The target was a DinB-like domain-containing protein from Paenibacillaceae, and the sequence used may represent just one domain of it. The site was a largely helical surface, rich in histidines and aromatic residues and bordered by loops.

Target sequence: MEYGMVNVLDRHLEPVLVMLEQLVEVCPEDIWLDRRRNYWKHVLHAITGIAFWMRQQDETFQLPDFGNGISPDFEDESTASPTMAEVTGYIRQMKDKAVGFLKQLDDSGLLAASAVYPPMTQADVVIMQIRHIQHHIGYCNHILSESGHHTVLWQG

The binder was a 125-residue nanobody, numbered sequentially rather than by an antibody scheme.

Starting sequence: QVQLQESGGGLVQAGGSLRLSCAASGHTDSISAVGWFRQAPGKEREFVGAILWRDGSTSYADSVKDRFTISRDNAKNTVYLEMNNLKPEDTAVYYCAAAEFAPGPSKYSFFYEYWGQGTQVTVSS

Predicted structure:
Amino acid sequence: MEYGMVNVLDRHLEPVLVMLEQLVEVCPEDIWLDRRRNYWKHVLHAITGIAFWMRQQDETFQLPDFGNGISPDFEDESTASPTMAEVTGYIRQMKDKAVGFLKQLDDSGLLAASAVYPPMTQADVVIMQIRHIQHHIGYCNHILSESGHHTVLWQG
Amino acid sequence: QVQLQESGGGLVQAGGSLRLSCAASGHTDSISAVGWFRQAPGKEREFVGAILWRDGSTSYADSVKDRFTISRDNAKNTVYLEMNNLKPEDTAVYYCAAAEFAPGPSKYSFFYEYWGQGTQVTVSS
């Protein structure tokens, strides 16, 4: 068992990323495609926070691009949805990005200011992602439960 | 969920002033930021400004900086956009948007989960 603060934060980030991936795997097709529920947009919104906040030095932010005018913006009435496989692939890419981000930090590095938003430390950025992702997991689980489907369970 | 309703749009002469309101209802305790966006006919939607609910920090697009002010009413779930020294170029449909998680007053429309229907502002020369 590793006891450094970076490893503590990673142990809490990984379970929410697992749950987010499971939300894609269990989602019924009719819920995935229902634009009034915005299920996949909640998933993308949650995971794209990693792309925005956990950037390497000199990296510019890019919105996820699945082609053909697909937009993750909640108000955008795009004509198409991404596939579940495309979103799962993006989640896995962002899991790798988060691992790489944490591997470059030591415990003193967690106290350094974020290059993205200097009022926050790197520790704030990581904790914010954990909170943000878990928040949107709650939204997606509510959609599943309200529609009579099994929810994604808590990962310890 | 959160519902947003803009009001206060209308016709105003260039150099004039107008105040827009964004009233939030529903699960409003979860709101952390409100942004204003606008879209002129045939143009892309653009960021106007945003306010972070907790500490009142704001950000503005360069084109409206020093002319527009965003504020909120603590007693109501309402955000205001005060527009001064209006120009014909400010003519657009104005939208308010709310985010449940926003670490700062973000210019990126992607971070806003809830959107109003919009209110028309027309600035005549």
């Amino acid at each position: 068992m590793e006891y450094g603060m970076v490893n503590v934060l990673d142990r809490h980030l990984e379970p929410v990323l697992v749950m987010l991936e499971q939300l894609v795997e269990v989602c019924p097709e009719d819920i995935w495609l229902d634009r009034r529920r915005n299920y996949w947009k909640h998933v993308l919104h949650a995971i794209t926070g990693i792309a925005f906040w956990m950037r390497q030095q000199d990296e510019t932010f890019q919105l996820p691009d699945f082609g053909n005018g697909i937009s993750p913006d909640f108000e955008d009435e795009s004509t198409a949805s991404p596939t579940m496989a495309e979103v799962t692939g993006y989640i896995r890419q962002m899991k790798d990005k988060a691992v790489g981000f944490l591997k470059q930090l030591d415990d003193s590095g967690l106290l350094a200011a974020s290059a993205v938003y200097p009022p926050m430390t790197q520790a704030d950025v990581v904790i914010m992602q954990i909170r943000h992702i878990q928040h949107h997991i709650g939204y997606c689980n509510h959609i599943l439960s309200e529609s009579g489907h099994h929810t994604v369970l808590w990962q310890g | 969920q959160v519902q947003l309703q803009e009001s206060g749009g209308g016709l105003v002469q260039a150099g004039g002033s107008l105040r827009l309101s964004c009233a939030a209802s529903g699960h409003t305790d979860s709101i952390s930021a409100v942004g204003w966006f606008r879209q002129a006919p045939g143009k892309e939607r653009e960021f106007v400004g945003a306010i972070l609910w907790r500490d009142g920090s704001t950000s503005y697009a360069d084109s409206v900086k020093d002319r527009f002010t965003i504020s909120r009413d603590n007693a109501k779930n309402t955000v205001y956009l005060e527009m001064n020294n209006l120009k014909p170029e400010d003519t657009a449909v104005y939208y308010c948007a709310a985010a449940e998680f926003a670490p700062g007053p973000s210019k990126y429309s992607f971070f806003y989960e809830y959107w109003g229907q919009g209110t028309q502002v027309t600035v005549s020369s």

All structures were predicted, and each reported effect rests on a computed assessment of the interface rather than on a measurement.

The starting nanobody engaged the site mainly through CDR3. Its P103, Y108, F110 and F111 covered a nonpolar patch that included target F52, W53, L63 and M120, while F101 lay against target M128 and H132. Binder E100, S109, E113 and Y114 formed hydrogen bonds. All substitutions were in CDR3, and each mutant was made from, and compared with, the best design to that point, termed the working design.

For the G104F mutant, the predicted strength of binding grew. Glycine had only grazed target Y117, whereas the phenylalanine rested against F52, W53 and Y117, probably filling vacant space among these rings. Elsewhere, binder framework residue R45 gained a salt bridge to target D73 and a hydrogen bond to the E75 backbone, and binder F101 exchanged target M128 for H135. G104F was carried forward.

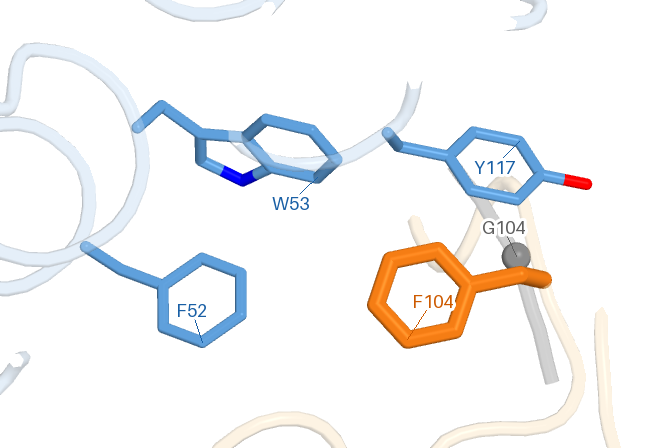
G104F with target F52, W53 and Y117, showing the old side chain in gray, the new one in orange and target residues in blue. Each close-up shows one of several predicted models, with close polar atoms joined by dashes; the discussion ignores those that don't recur across predictions.

F110W strengthened the modelled interaction with the target. The phenylalanine had contacted target T48, F52, F61 and L63. Tryptophan kept these and added packing against H45, P72 and D73, retaining a backbone hydrogen bond to H45 but not the one to D73. The larger ring system seemed to fill this pocket between helix and loops more completely, and it joined the working design.

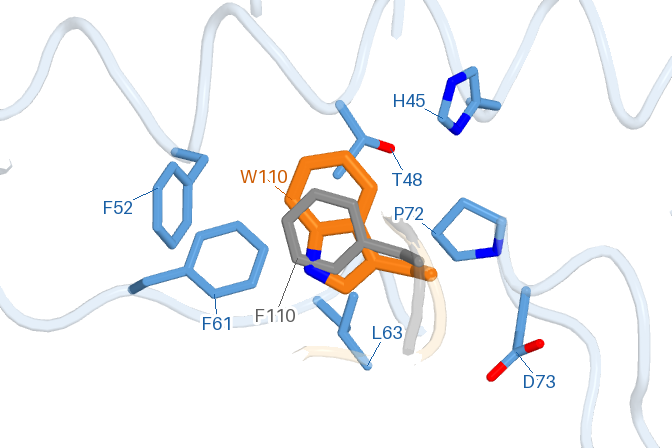
F110W with target H45, T48, F52, F61, L63, P72 and D73.

P103R/Y114F appeared to impair predicted binding severely. Proline had lain against target W53 and M120, and tyrosine had hydrogen-bonded to target Y139. The mutant could not be placed reliably, so its contacts were unknown. A long, charged side chain in a nonpolar spot or the loss of the hydroxyl could have been responsible, but the two were not separated. Neither substitution was kept.

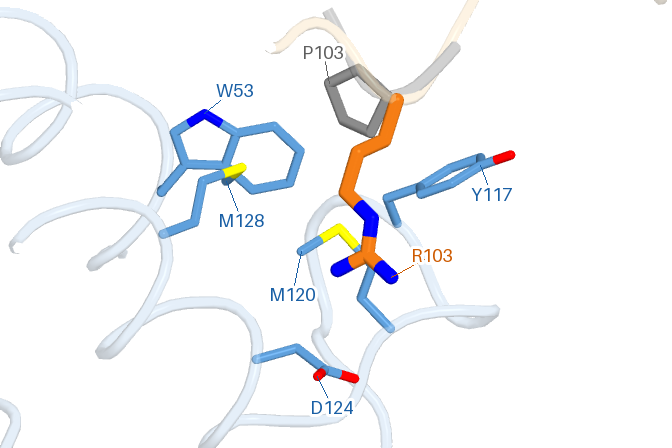
P103R, overlaid on the earlier design's pose, with target W53, Y117, M120, D124 and M128.

Following F111M, the target was predicted to be bound about as well as by the working design. Both side chains contacted target F52, suggesting that a flexible nonpolar chain could stand in for the ring. The working design retained F111 at this stage.

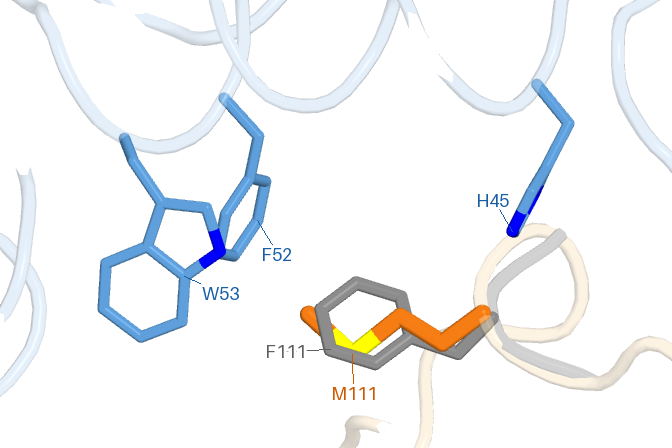
F111M with target H45, F52 and W53.

Taken on its own, F104S strongly disfavored binding in the model and was rejected. Serine still touched target Y117 but lost F52 and W53, and binder F101 and W110 lost contact with target H135 and P72, respectively. A small polar residue presumably left the aromatic cluster uncovered.

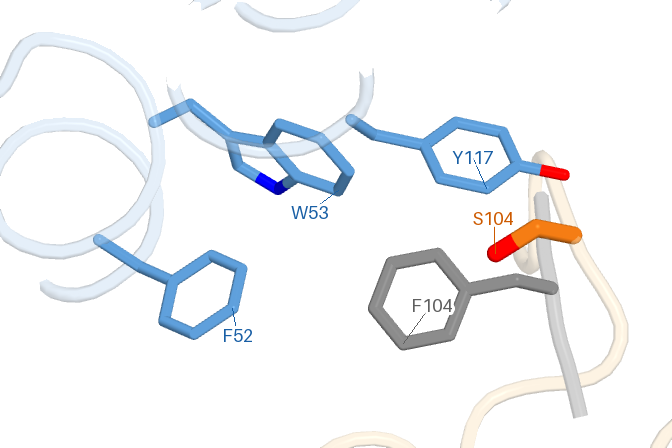
F104S with target F52, W53 and Y117.

With E113D, the computed strength of binding fell sharply. Glutamate had hydrogen-bonded to target H45 and lain against H45, F74 and H136. Aspartate, with the same charge but one methylene fewer, scarcely reached them, which suggested that length mattered and that charge was not sufficient. E113 was retained.

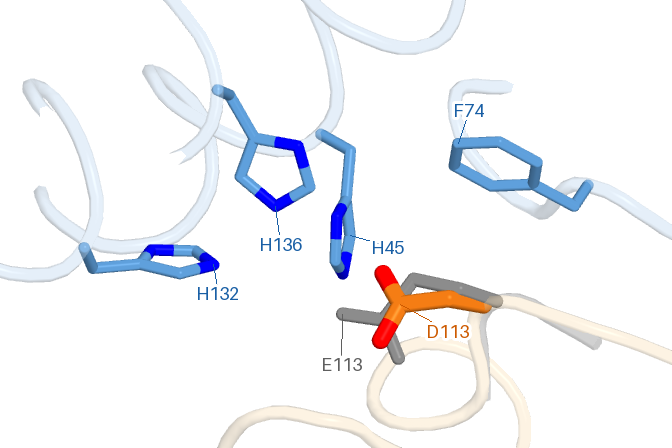
E113D with target H45, F74, H132 and H136.

S109H weakened the predicted interaction and was not adopted. Histidine preserved the hydrogen bond to target D73 and added packing against it. However, the salt bridge from binder R45 moved from target D73 to E75, and binder W110 lost target P72. The bulkier residue may have disturbed the fit along this target loop.

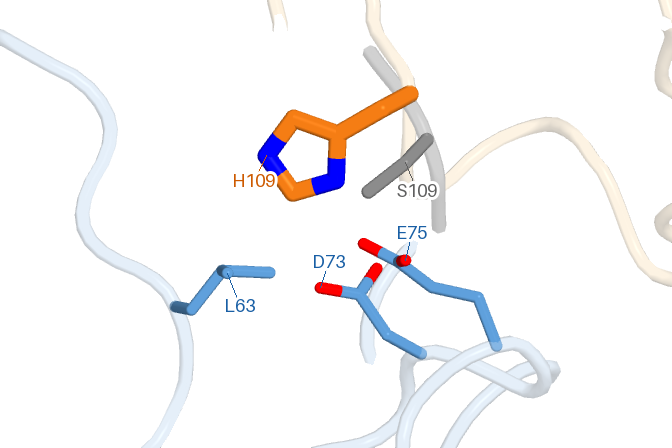
S109H with target L63, D73 and E75.

W110Y appeared to be highly detrimental to modelled binding. Tyrosine gained hydrogen bonds to the backbone of target H45 and G49 but gave up tryptophan's contacts with F52, F61, L63, P72 and D73. Binder F104 also lost target F52. The new polar bonds apparently did not compensate for the lost packing, and W110 stayed.

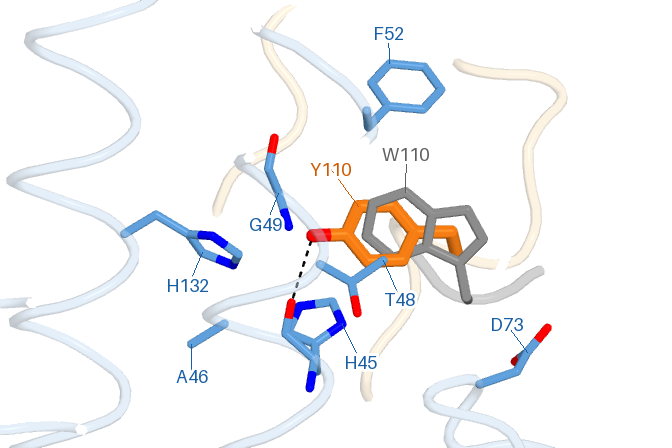
W110Y with target H45, A46, T48, G49, F52, D73 and H132.

Following F111M/E113F, the target was expected to be bound better than by the working design. M111 now touched target W53 as well as F52. F113 gave up glutamate's hydrogen bond to target H45 and its contact with F74, but lay against N38, K41, H42, H45 and H136. Histidine rings and the aliphatic part of lysine can both accommodate an aromatic partner. Because F111M alone had been neutral, E113F was the likelier source of the gain, although it was not tested singly and the two may have cooperated. Both were carried forward.

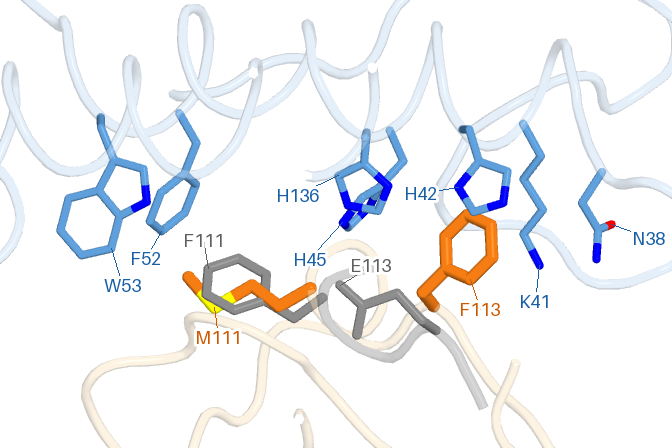
F111M/E113F with target N38, K41, H42, H45, F52, W53 and H136.

By itself, P103V disfavored predicted binding and was discarded. Valine kept proline's contacts with target W53 and M120 and added Y117, so the contacts did not explain the decline. Proline may have helped by restraining the CDR3 backbone.

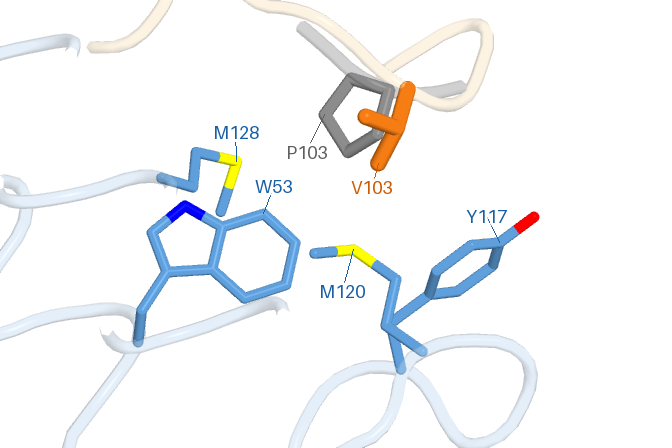
P103V with target W53, Y117, M120 and M128.

For the Y108R mutant, the modelled strength of binding dropped steeply, and the substitution was rejected. Arginine, like tyrosine, contacted target F52, so no lost contact accounted for the result. A charged group may have been poorly suited to this nonpolar surface.

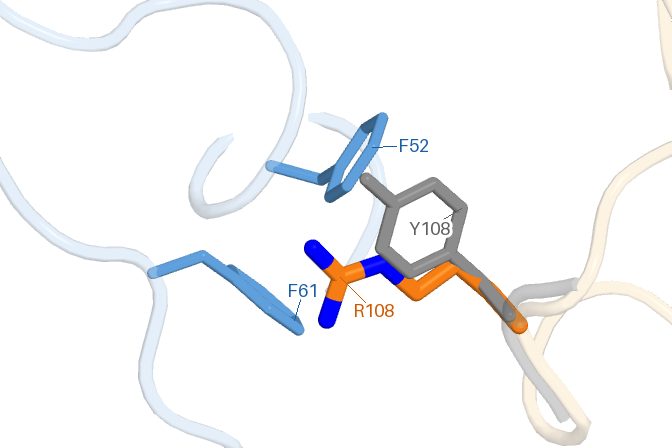
Y108R with target F52 and F61.

Y108L weakened the computed interaction, though less than arginine had. Leucine likewise maintained the contact with target F52. Together, the two mutants suggested that nonpolar character was helpful here but that the flat tyrosine ring fitted best, and Y108 was kept.

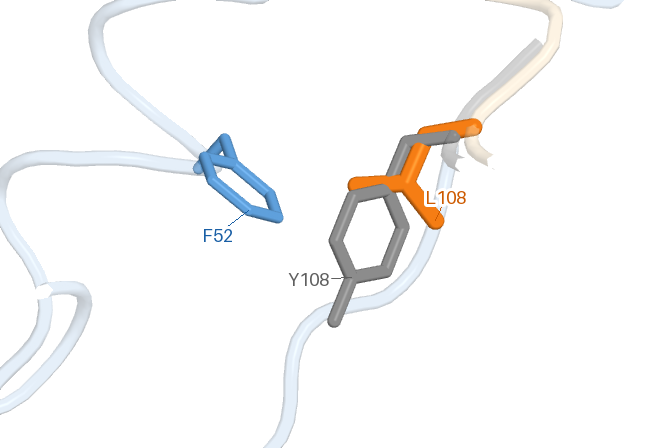
Y108L with target F52.

F113Y appeared to impair predicted binding. Tyrosine formed a hydrogen bond to target H42, stayed against H42, H45 and H136, and reached F74, but lost N38 and K41. Accommodating the hydroxyl may have drawn the ring away from a better position. F113 remained.

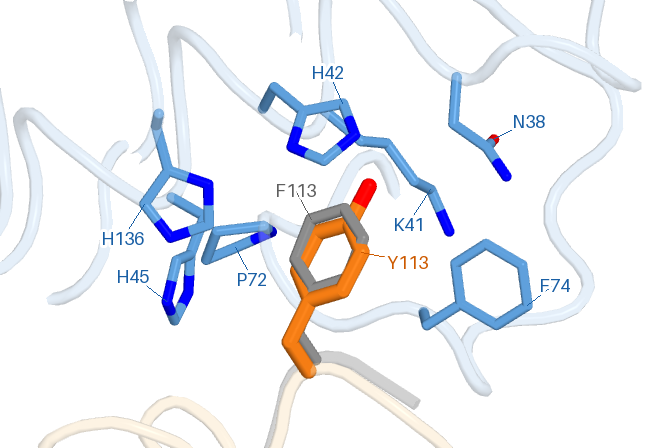
F113Y with target N38, K41, H42, H45, P72, F74 and H136.

Following W110V, the target was predicted to be bound less well than by the working design. Valine touched only target F52 and F61, losing the rest of the pocket and the backbone hydrogen bonds that W110 then made to H45 and D73. It was probably too small for the space and was not retained.

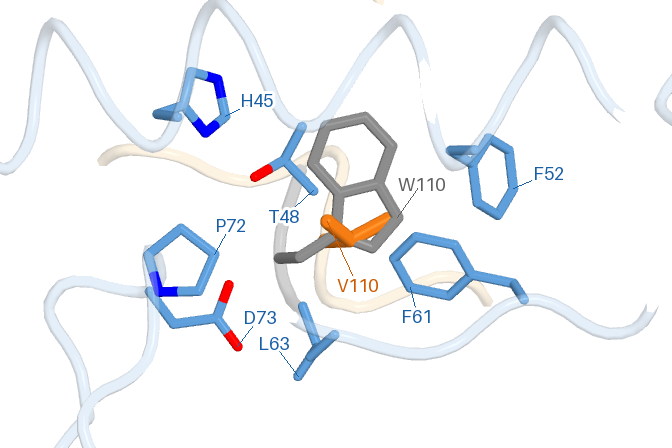
W110V with target H45, T48, F52, F61, L63, P72 and D73.

On its own, M111I was strongly unfavorable for modelled binding and was rejected. Methionine had contacted target F52 and W53, but the mutant yielded no dependable binding mode in which to examine isoleucine. Since phenylalanine and methionine were both tolerated, branching at the β-carbon may have crowded the interface or distorted the loop.

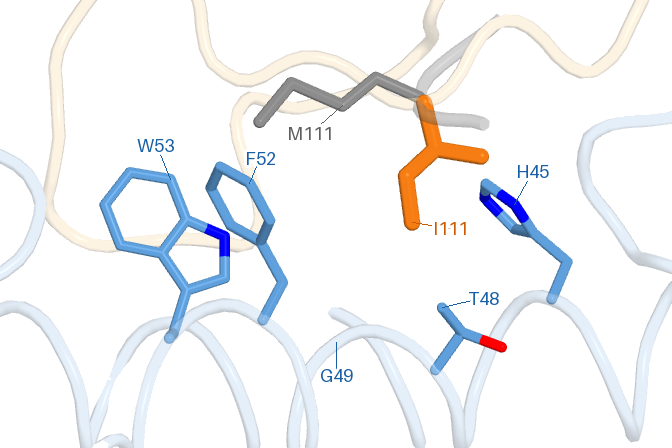
M111I, overlaid on the earlier design's pose, with target H45, T48, G49, F52 and W53.

With F104V, the predicted strength of binding shrank greatly, and F104 was kept. In this background phenylalanine contacted target W53 and Y117, whereas valine reached only Y117. Like glycine and serine, it failed to engage W53, suggesting that the position needed size as well as nonpolar character.

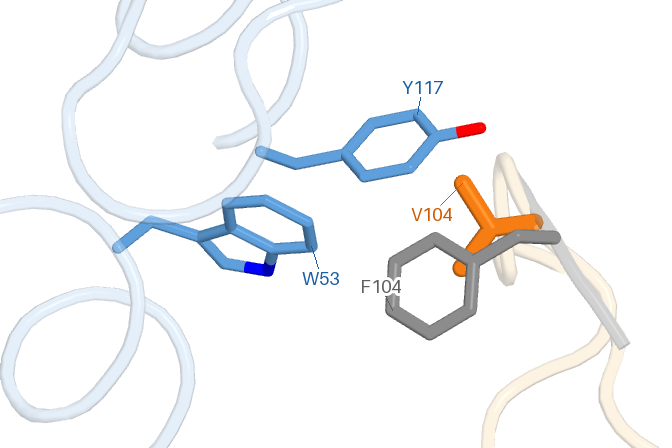
F104V with target W53 and Y117.

The best design overall was G104F/F110W/F111M/E113F. It was predicted to bind far better than the starting nanobody, and its interface was modelled with confidence.

Final sequence: QVQLQESGGGLVQAGGSLRLSCAASGHTDSISAVGWFRQAPGKEREFVGAILWRDGSTSYADSVKDRFTISRDNAKNTVYLEMNNLKPEDTAVYYCAAAEFAPFPSKYSWMYFYWGQGTQVTVSS

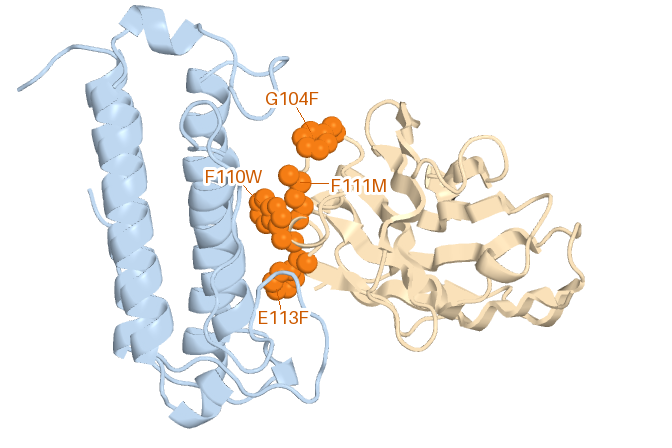
The final complex, with the target in pale blue, the binder in pale orange and side chains differing from the start as orange spheres.

For this target, the predictions favored large aromatic side chains at three binder positions: phenylalanine at 104 against target W53 and Y117, tryptophan at 110 in the pocket lined by H45, T48, G49, F52, F61, L63 and D73, and phenylalanine at 113, alongside M111, against N38, K41, H42, H45 and H136. Around these, they favored proline at 103, tyrosine at 108, methionine or phenylalanine at 111, and a small serine at 109 hydrogen-bonded to target D73. Binder E100 and F101 completed the interface near target H135 but were never varied. The predictions disfavored smaller residues at 104 and 110, aspartate at 113, arginine or leucine at 108, histidine at 109, and β-branched residues at 103 and 111. They also disfavored tyrosine at 110 and 113, where new hydrogen bonds came at the expense of packing.